Interviewer: The target is a death domain-containing protein, with this sequence: MSTDVPAVPPRPNGDDCRLPDSVLQNVPSDRELSRLASRLGAEWEMVLLDLGVSAEALYRCRSDHSLNTQAAALASLVLWRRSEGRKATLGRLLRSLEAAGVHPSVLEDAVMC

The starting minibinder is: QEEEEKEELERKIRDLINFMKYLAYLIRMFKKRGKKKNIKFLRVLIKLYKSAIKKLKELLKQQ

Predicted starting complex, target first:
Amino acid sequence: MSTDVPAVPPRPNGDDCRLPDSVLQNVPSDRELSRLASRLGAEWEMVLLDLGVSAEALYRCRSDHSLNTQAAALASLVLWRRSEGRKATLGRLLRSLEAAGVHPSVLEDAVMC
Amino acid sequence: QEEEEKEELERKIRDLINFMKYLAYLIRMFKKRGKKKNIKFLRVLIKLYKSAIKKLKELLKQQ
């Protein structure tokens, strides 16, 4: 058996992602971000900080949506997408989700369902 | 006019205190999770908190 399976020690959960590379290069749509926001739990602030959204921006999104964590998370994701443009890919998003301990199925379900 | 300036200062103080509470919450959350990759975010958050303390002291002197 070769050490090529897996070729490099995979990041946690990275090997479980079923989204093809061609899809991971896409920028997520409003629908996909909304569905992701509905599925994120307590990890959403850690995810967004890893994506590069500032603590001030998160504070504003949370203040604007103080009773609705989903809405705050969605607003923050939309801000991230706007600030990054074409670099705001599903692949980039997947890496930050995995870093925060979010299983790849959360993003897969937001994209596929 | 003078009343509007006083209200604006009070609003800035309240907003800064609330932001500081949020920073403290984030710091506690990152400490609780304990991962080494979070240490650089924790350092940034603590630096922001210290900067906010200095700004708060400045605003309180204007009262």
């Amino acid at each position: 058996m070769s050490t090529d399976v897996p070729a490099v020690p995979p990041r946690p959960n990275g090997d479980d992602c079923r989204l093809p590379d061609s899809v991971l290069q896409n920028v997520p749509s409003d629908r996909e971000l909304s569905r992701l926001a509905s599925r994120l739990g307590a990890e959403w602030e850690m995810v967004l900080l890893d994506l590069g959204v500032s603590a001030e921006a998160l504070y504003r999104c949370r203040s604007d949506h103080s009773l609705n964590t989903q809405a705050a998370a969605l607003a923050s994701l939309v801000l991230w997408r706007r600030s990054e443009g074409r670099k705001a890919t599903l692949g980039r998003l997947l890496r930050s989700l995995e870093a925060a301990g979010v299983h790849p199925s959360v993003l897969e379900d937001a994209v596929m369902c | 006019q003078e009343e509007e300036e006083k209200e604006e200062l009070e609003r800035k103080i309240r907003d800064l205190i609330n932001f500081m509470k949020y920073l403290a919450y984030l710091i506690r959350m990152f400490k609780k999770r304990g991962k080494k990759k979070n240490i650089k975010f924790l350092r940034v958050l603590i630096k922001l908190y210290k900067s906010a303390i200095k700004k708060l002291k400045e605003l309180l002197k204007q009262q």

Designer: All structures and outcomes here are computed, not measured.

Interviewer: In the first trial, should I expect the binder substitutions F19L, F30H and L45G to boost binding?

Designer: No, expect a steep decline. Binder F19 rests against target E56 and Y59, F30 covers target M46 and L49, and L45 grazes target A55. The variant has no reliable pose, so its contacts are unknown. Reduced nonpolar surface and a helix-weakening glycine could both contribute.

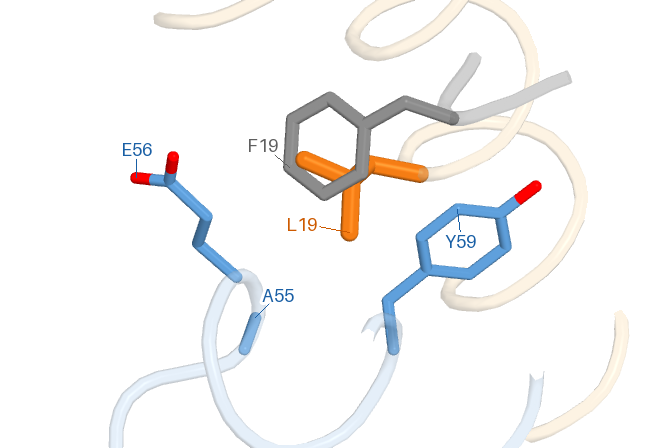
F19L beside target A55, E56 and Y59, with the old side chain gray, the new one orange and target residues blue. In every panel, a dashed line is a polar contact in that particular model; the discussion ignores those that don't recur across predictions.

Interviewer: Where does a variant with Y25M, L26K and F41L stand relative to the baseline?

Designer: Far behind, by prediction. On the binder's first helix, Y25 and L26 meet target E45, while F41 on the second lies against target L49 and D50. Two aromatic rings disappear at once and no convincing complex emerges, so the blame cannot be divided.

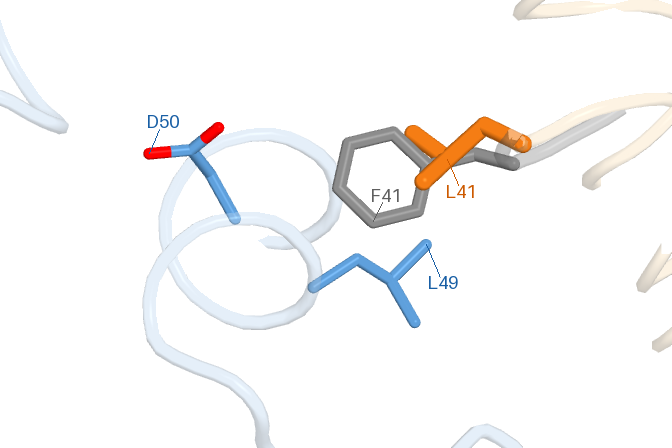
F41L near target L49 and D50.

Interviewer: Is Y25M alone favourable or unfavourable for binding?

Designer: Strongly unfavourable in the prediction. Binder Y25 both touches target E45 and hydrogen-bonds to it. Methionine has neither the ring nor a hydroxyl to offer a carboxylate, which may explain why this one substitution leaves the binder's placement uncertain.

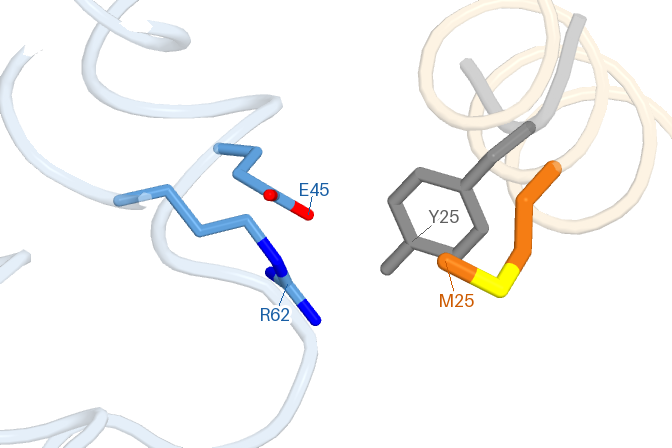
Y25M near target E45 and R62.

Interviewer: What do F19W, Y22M and K37Y do to the interaction?

Designer: They are predicted to loosen it greatly. Binder Y22 hydrogen-bonds to target E45 and also contacts L58, Y59 and R62, while binder K37 bonds to the backbone of target A99. No dependable pose remains. Losing those bonds, or crowding from tryptophan at position 19, could be responsible.

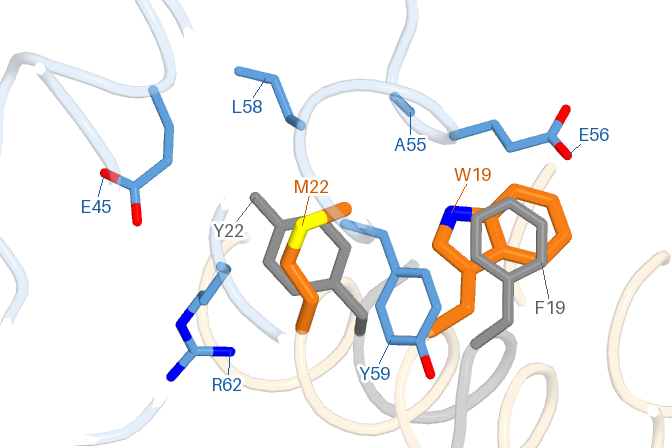
Y22M and F19W among target E45, E56, L58, Y59 and R62.

Interviewer: Should I expect a boost from Y22V, L23M and F30Y?

Designer: No, expect a large drop, with no clear binding position. Valine is probably too short to span the target surface that binder Y22 covers. However, binder L23 sits at the edge of target A55, and F30Y adds a hydroxyl near nonpolar target M46 and L49, so either companion may matter.

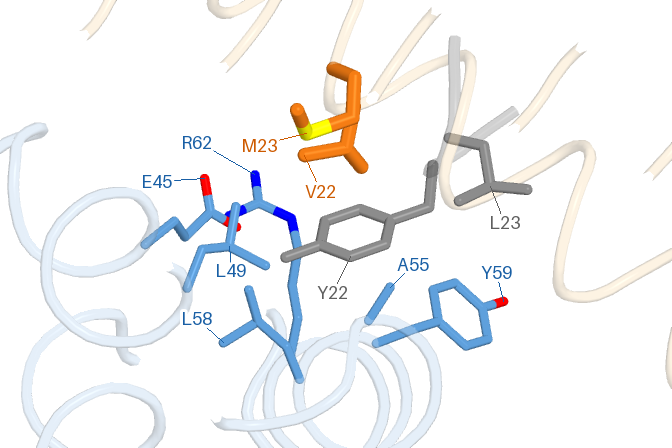
Y22V and L23M with target E45, A55, L58, Y59 and R62.

Interviewer: Where does N38W stand against the baseline?

Designer: About level in predicted binding. Binder N38 touches target M46, whereas tryptophan reaches target L49. Meanwhile, binder F41 loses target L49 and D50, and K37 stops packing against target A99. It looks like an even trade, and the starting design remains the baseline.

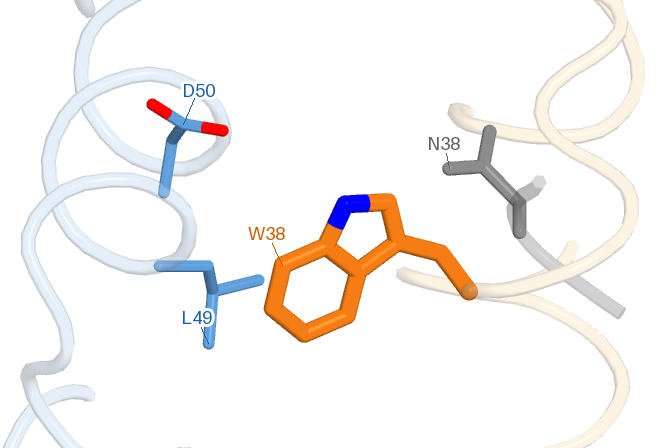
N38W beside target L49 and D50.

Interviewer: State whether K35A is favourable or unfavourable.

Designer: Very unfavourable, as modelled. Binder K35 has no persistent target contact, and alanine only brushes target M46. Elsewhere the binder gains contacts with target A42, A100 and E56, but loses D15's hydrogen bond and N18's packing at target Y59, plus K37's packing at target A99. The harm may therefore be indirect.

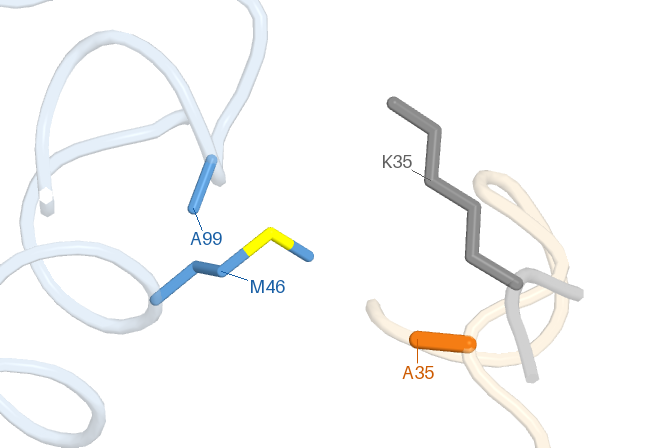
K35A near target M46 and A99.

Interviewer: Say what Q1S, F30L and N38W do to the interaction.

Designer: They are predicted to tighten it, and all three enter the baseline. Binder L30 keeps target M46 but gives up target L49, which W38 now touches. Binder K35 gains target M46, F41 and K37 lose packing, and position 1 stays off the interface. Perhaps the smaller leucine accommodates the tryptophan, though no substitution can take sole credit.

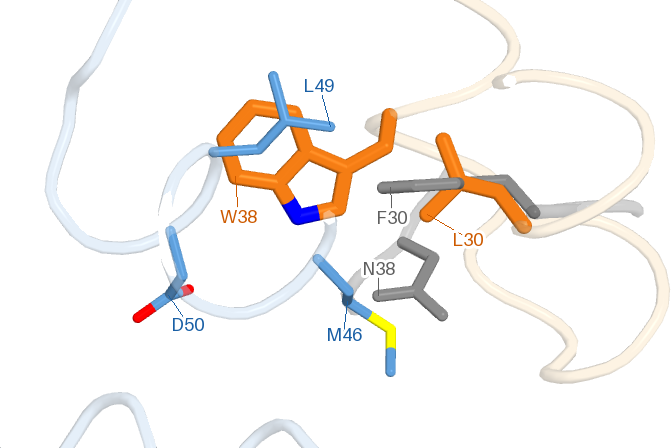
F30L and N38W with target M46, L49 and D50.

Interviewer: Should F19N, Y25Q and R33V improve on that?

Designer: No, expect a sharp decline. In this baseline, binder F19 contacts target A55, E56 and Y59, Y25 hydrogen-bonds to target E45 and R62, and R33 leans on target M46. The variant cannot be placed reliably, plausibly because small amides replace broad aromatic surfaces poorly.

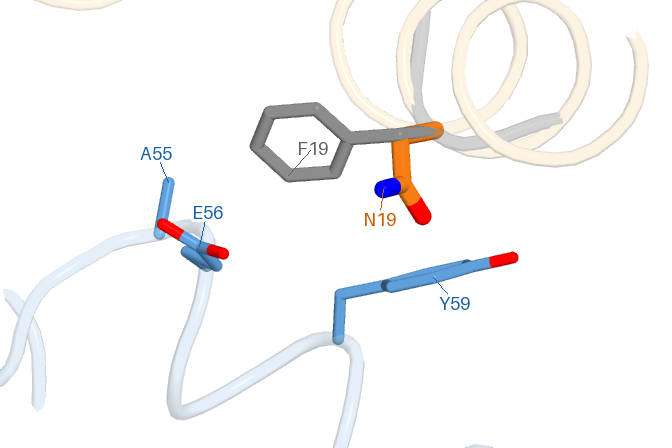
F19N near target A55, E56 and Y59.

Interviewer: Where does I46K stand relative to the baseline?

Designer: Ahead in predicted binding, so it is kept. Neither isoleucine nor lysine at this position on the binder's second helix makes a lasting target contact, so the contacts don't explain the gain. Lysine may simply suit a position facing water.

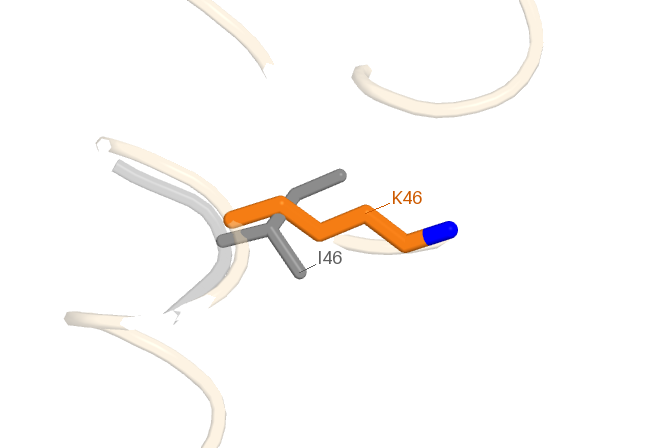
I46K, with no target residue close enough to draw.

Interviewer: Are E4T, L42I and R43K favourable or unfavourable together?

Designer: Favourable, the prediction says, and all three carry forward. None of the new side chains steadily touches the target, and binder L42's faint contact with target A55 goes. Elsewhere, binder D15 gains a backbone hydrogen bond to target Y59, L30 reaches target L49, and K37 replaces K35 in bonding to target A99. Binder F19 and K35 each shed some packing. A subtle resettling may be the cause.

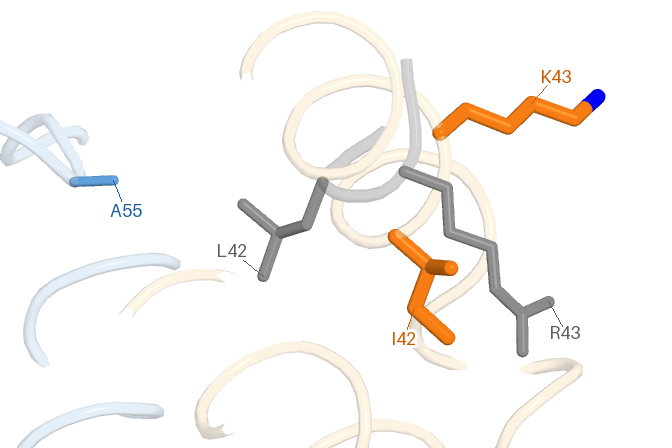
L42I and R43K with target A55.

Interviewer: What do F19L, Y22S and F41L do to the interaction?

Designer: They loosen it drastically in the model, leaving no trustworthy pose. Binder F19 and Y22 share target Y59, and F41 lies against target L49 and D50. Serine retains a hydroxyl but probably cannot reach target E45 as tyrosine does, and all three rings are gone.

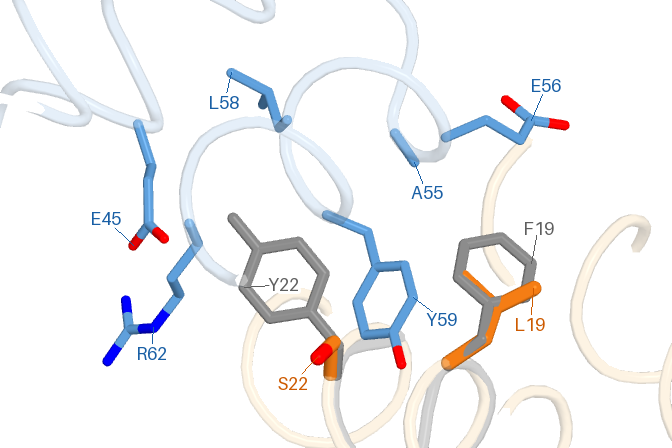
Y22S and F19L among target E45, E56, L58, Y59 and R62.

Interviewer: Should I expect D15F, R33Y and L45F to boost binding?

Designer: No, expect a decline. Binder F15 contacts target E56 and Y59, Y33 keeps target M46, and F45 reaches target L49 and A55. But D15's hydrogen bonds to target Y59 vanish, binder L30 loses target L49, and W38 loses target A99 and A100. The added bulk apparently fails to repay those losses.

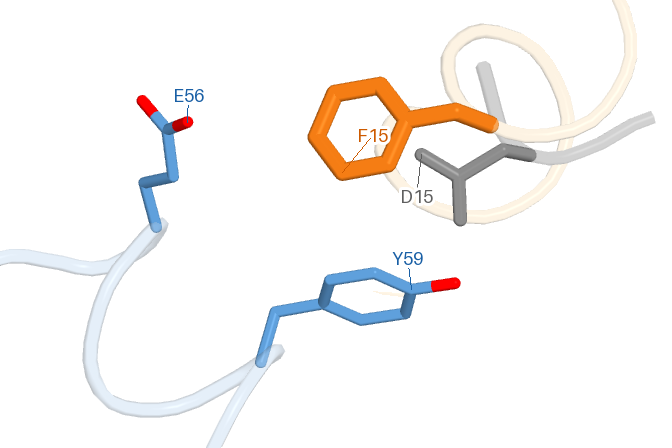
D15F beside target E56 and Y59.

Interviewer: Where do F19L, Y25F and L48F leave the design?

Designer: Far behind the baseline, as computed. Binder L19 still touches target E56 and Y59. F25 stays against target E45 but cannot hydrogen-bond to it, and F48 loses leucine's contact with target E56. Despite a new salt bridge from binder R33 to target E43, the result echoes Y25M, suggesting that the hydroxyl matters without isolating it.

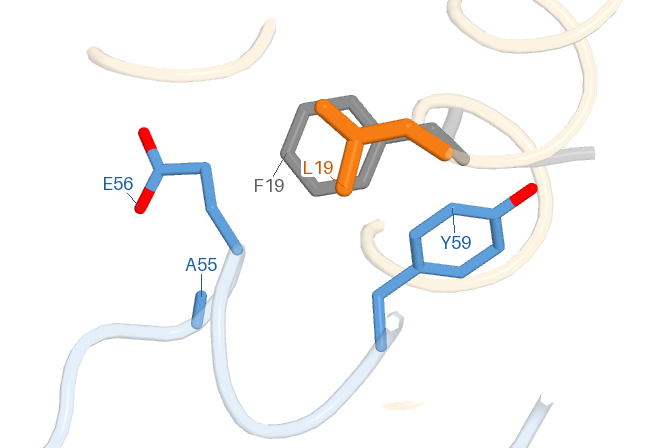
F19L with target A55, E56 and Y59.

Interviewer: State whether N18Q, L30M and R33I are favourable or unfavourable.

Designer: Markedly unfavourable, by prediction. Binder Q18 keeps target Y59, and M30 and I33 keep target M46. However, position 30 loses target L49, and the binder loses M29's contact with target M46, W38's with target D50 and K37's bond to target A99. That end of the interface seems to fit less well.

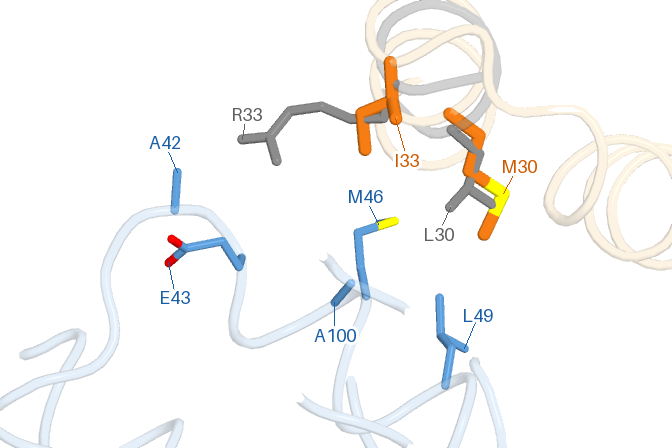
L30M and R33I near target E43, M46, L49 and A100.

Interviewer: Say what R33K, W38F and L48D do to the interaction.

Designer: They are expected to loosen it greatly. Binder K33 retains target M46, but where W38 spans target M46, D50, A99 and A100, phenylalanine meets only L49 and D50. Binder D48 loses contact with target E56, possibly through repulsion between like charges. Several contacts with target Y59 also disappear.

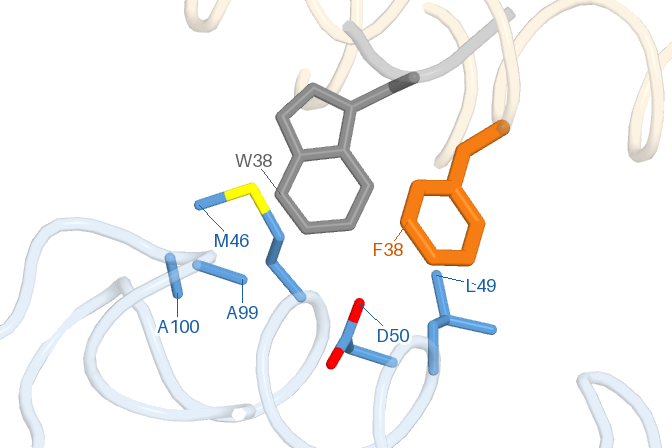
W38F among target M46, L49, D50, A99 and A100.

Interviewer: Is a boost likely from Y22F, L30F and L48V?

Designer: No, expect a large decline and a different pose. Binder F22 meets target A42 instead of E45, L58, Y59 and R62. Binder F30 has no stable contact, and V48 lies against target A55, E56 and Y59. Removing Y22's hydroxyl may release an anchor, although the other substitutions could also drive the shift.

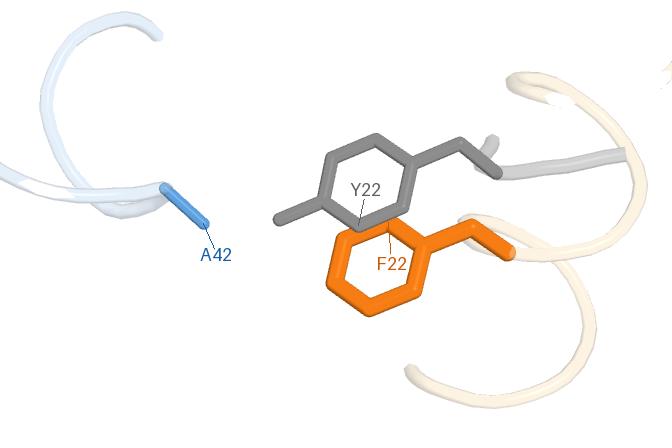
Y22F with target A42.

Interviewer: Where does a variant with F19I, Y22H and L48A stand?

Designer: Far behind in the prediction, with no settled pose. Binder F19 and L48 both contact target E56, and both shrink. Histidine can hydrogen-bond, but it is shorter than tyrosine and may fall short of target E45.

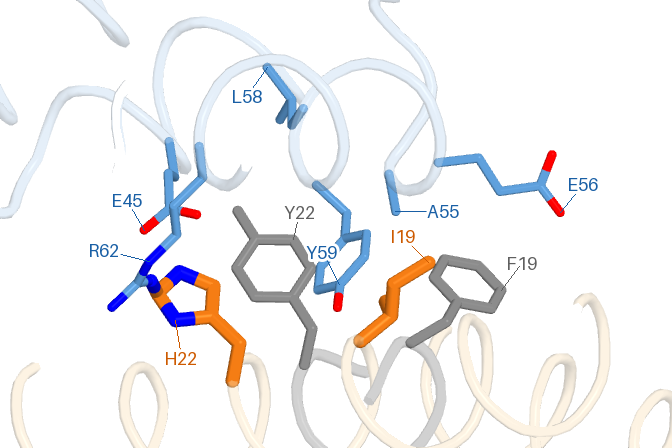
Y22H and F19I among target E45, E56, L58, Y59 and R62.

Interviewer: Are F19Q, M29F and F41Y favourable or unfavourable?

Designer: Strongly unfavourable, as modelled. Binder F19 loses its ring beside target Y59, M29 grows bulkier beside target M46, and F41 gains a hydroxyl near target L49 and D50. Without a credible pose, lost packing and crowding remain guesses.

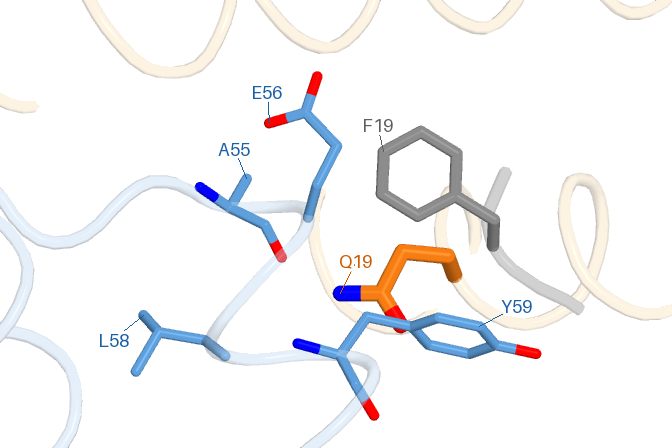
F19Q near target A55, E56, L58 and Y59.

Interviewer: Which design is best overall?

Designer: The one carrying Q1S, E4T, F30L, N38W, L42I, R43K and I46K. It is predicted to bind far better than the start, with a confidently modelled interface: SEETEKEELERKIRDLINFMKYLAYLIRMLKKRGKKKWIKFIKVLKKLYKSAIKKLKELLKQQ

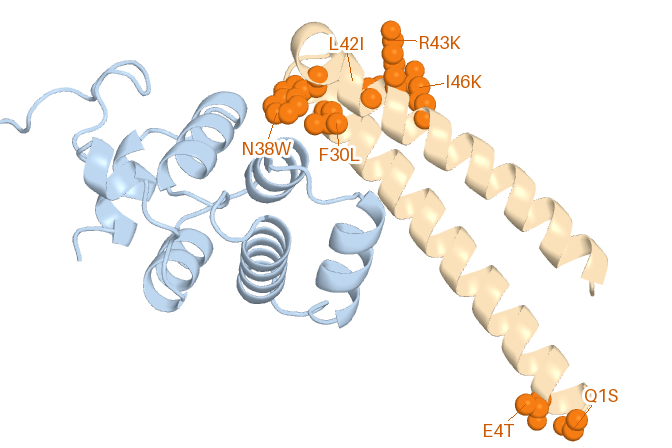
The final complex, with the target pale blue, the binder pale orange and side chains that differ from the start as orange spheres.

Interviewer: What does this target want from a binder?

Designer: The predictions favour tyrosines at binder positions 22 and 25, pairing ring packing with hydrogen bonds to target E45. Around target Y59, they favour binder F19's aromatic surface, N18's packing and D15's hydrogen bonds. Only Y25 among these is tested alone, but every variant altering F19 or Y22 also falls far behind.

At the patch formed by target M46, L49 and D50, they favour the nonpolar binder residues M29, L30, W38 and F41, with R33 alongside and K37 bonding to the backbone of target A99. W38 accompanies a gain only in combination. Binder L48 is best retained against target E56, and lysine is preferred at binder positions 35 and 46 despite little direct contact.

The predictions argue against shortening the central aromatics, stripping the tyrosine hydroxyls, or adding bulk at the cost of existing hydrogen bonds.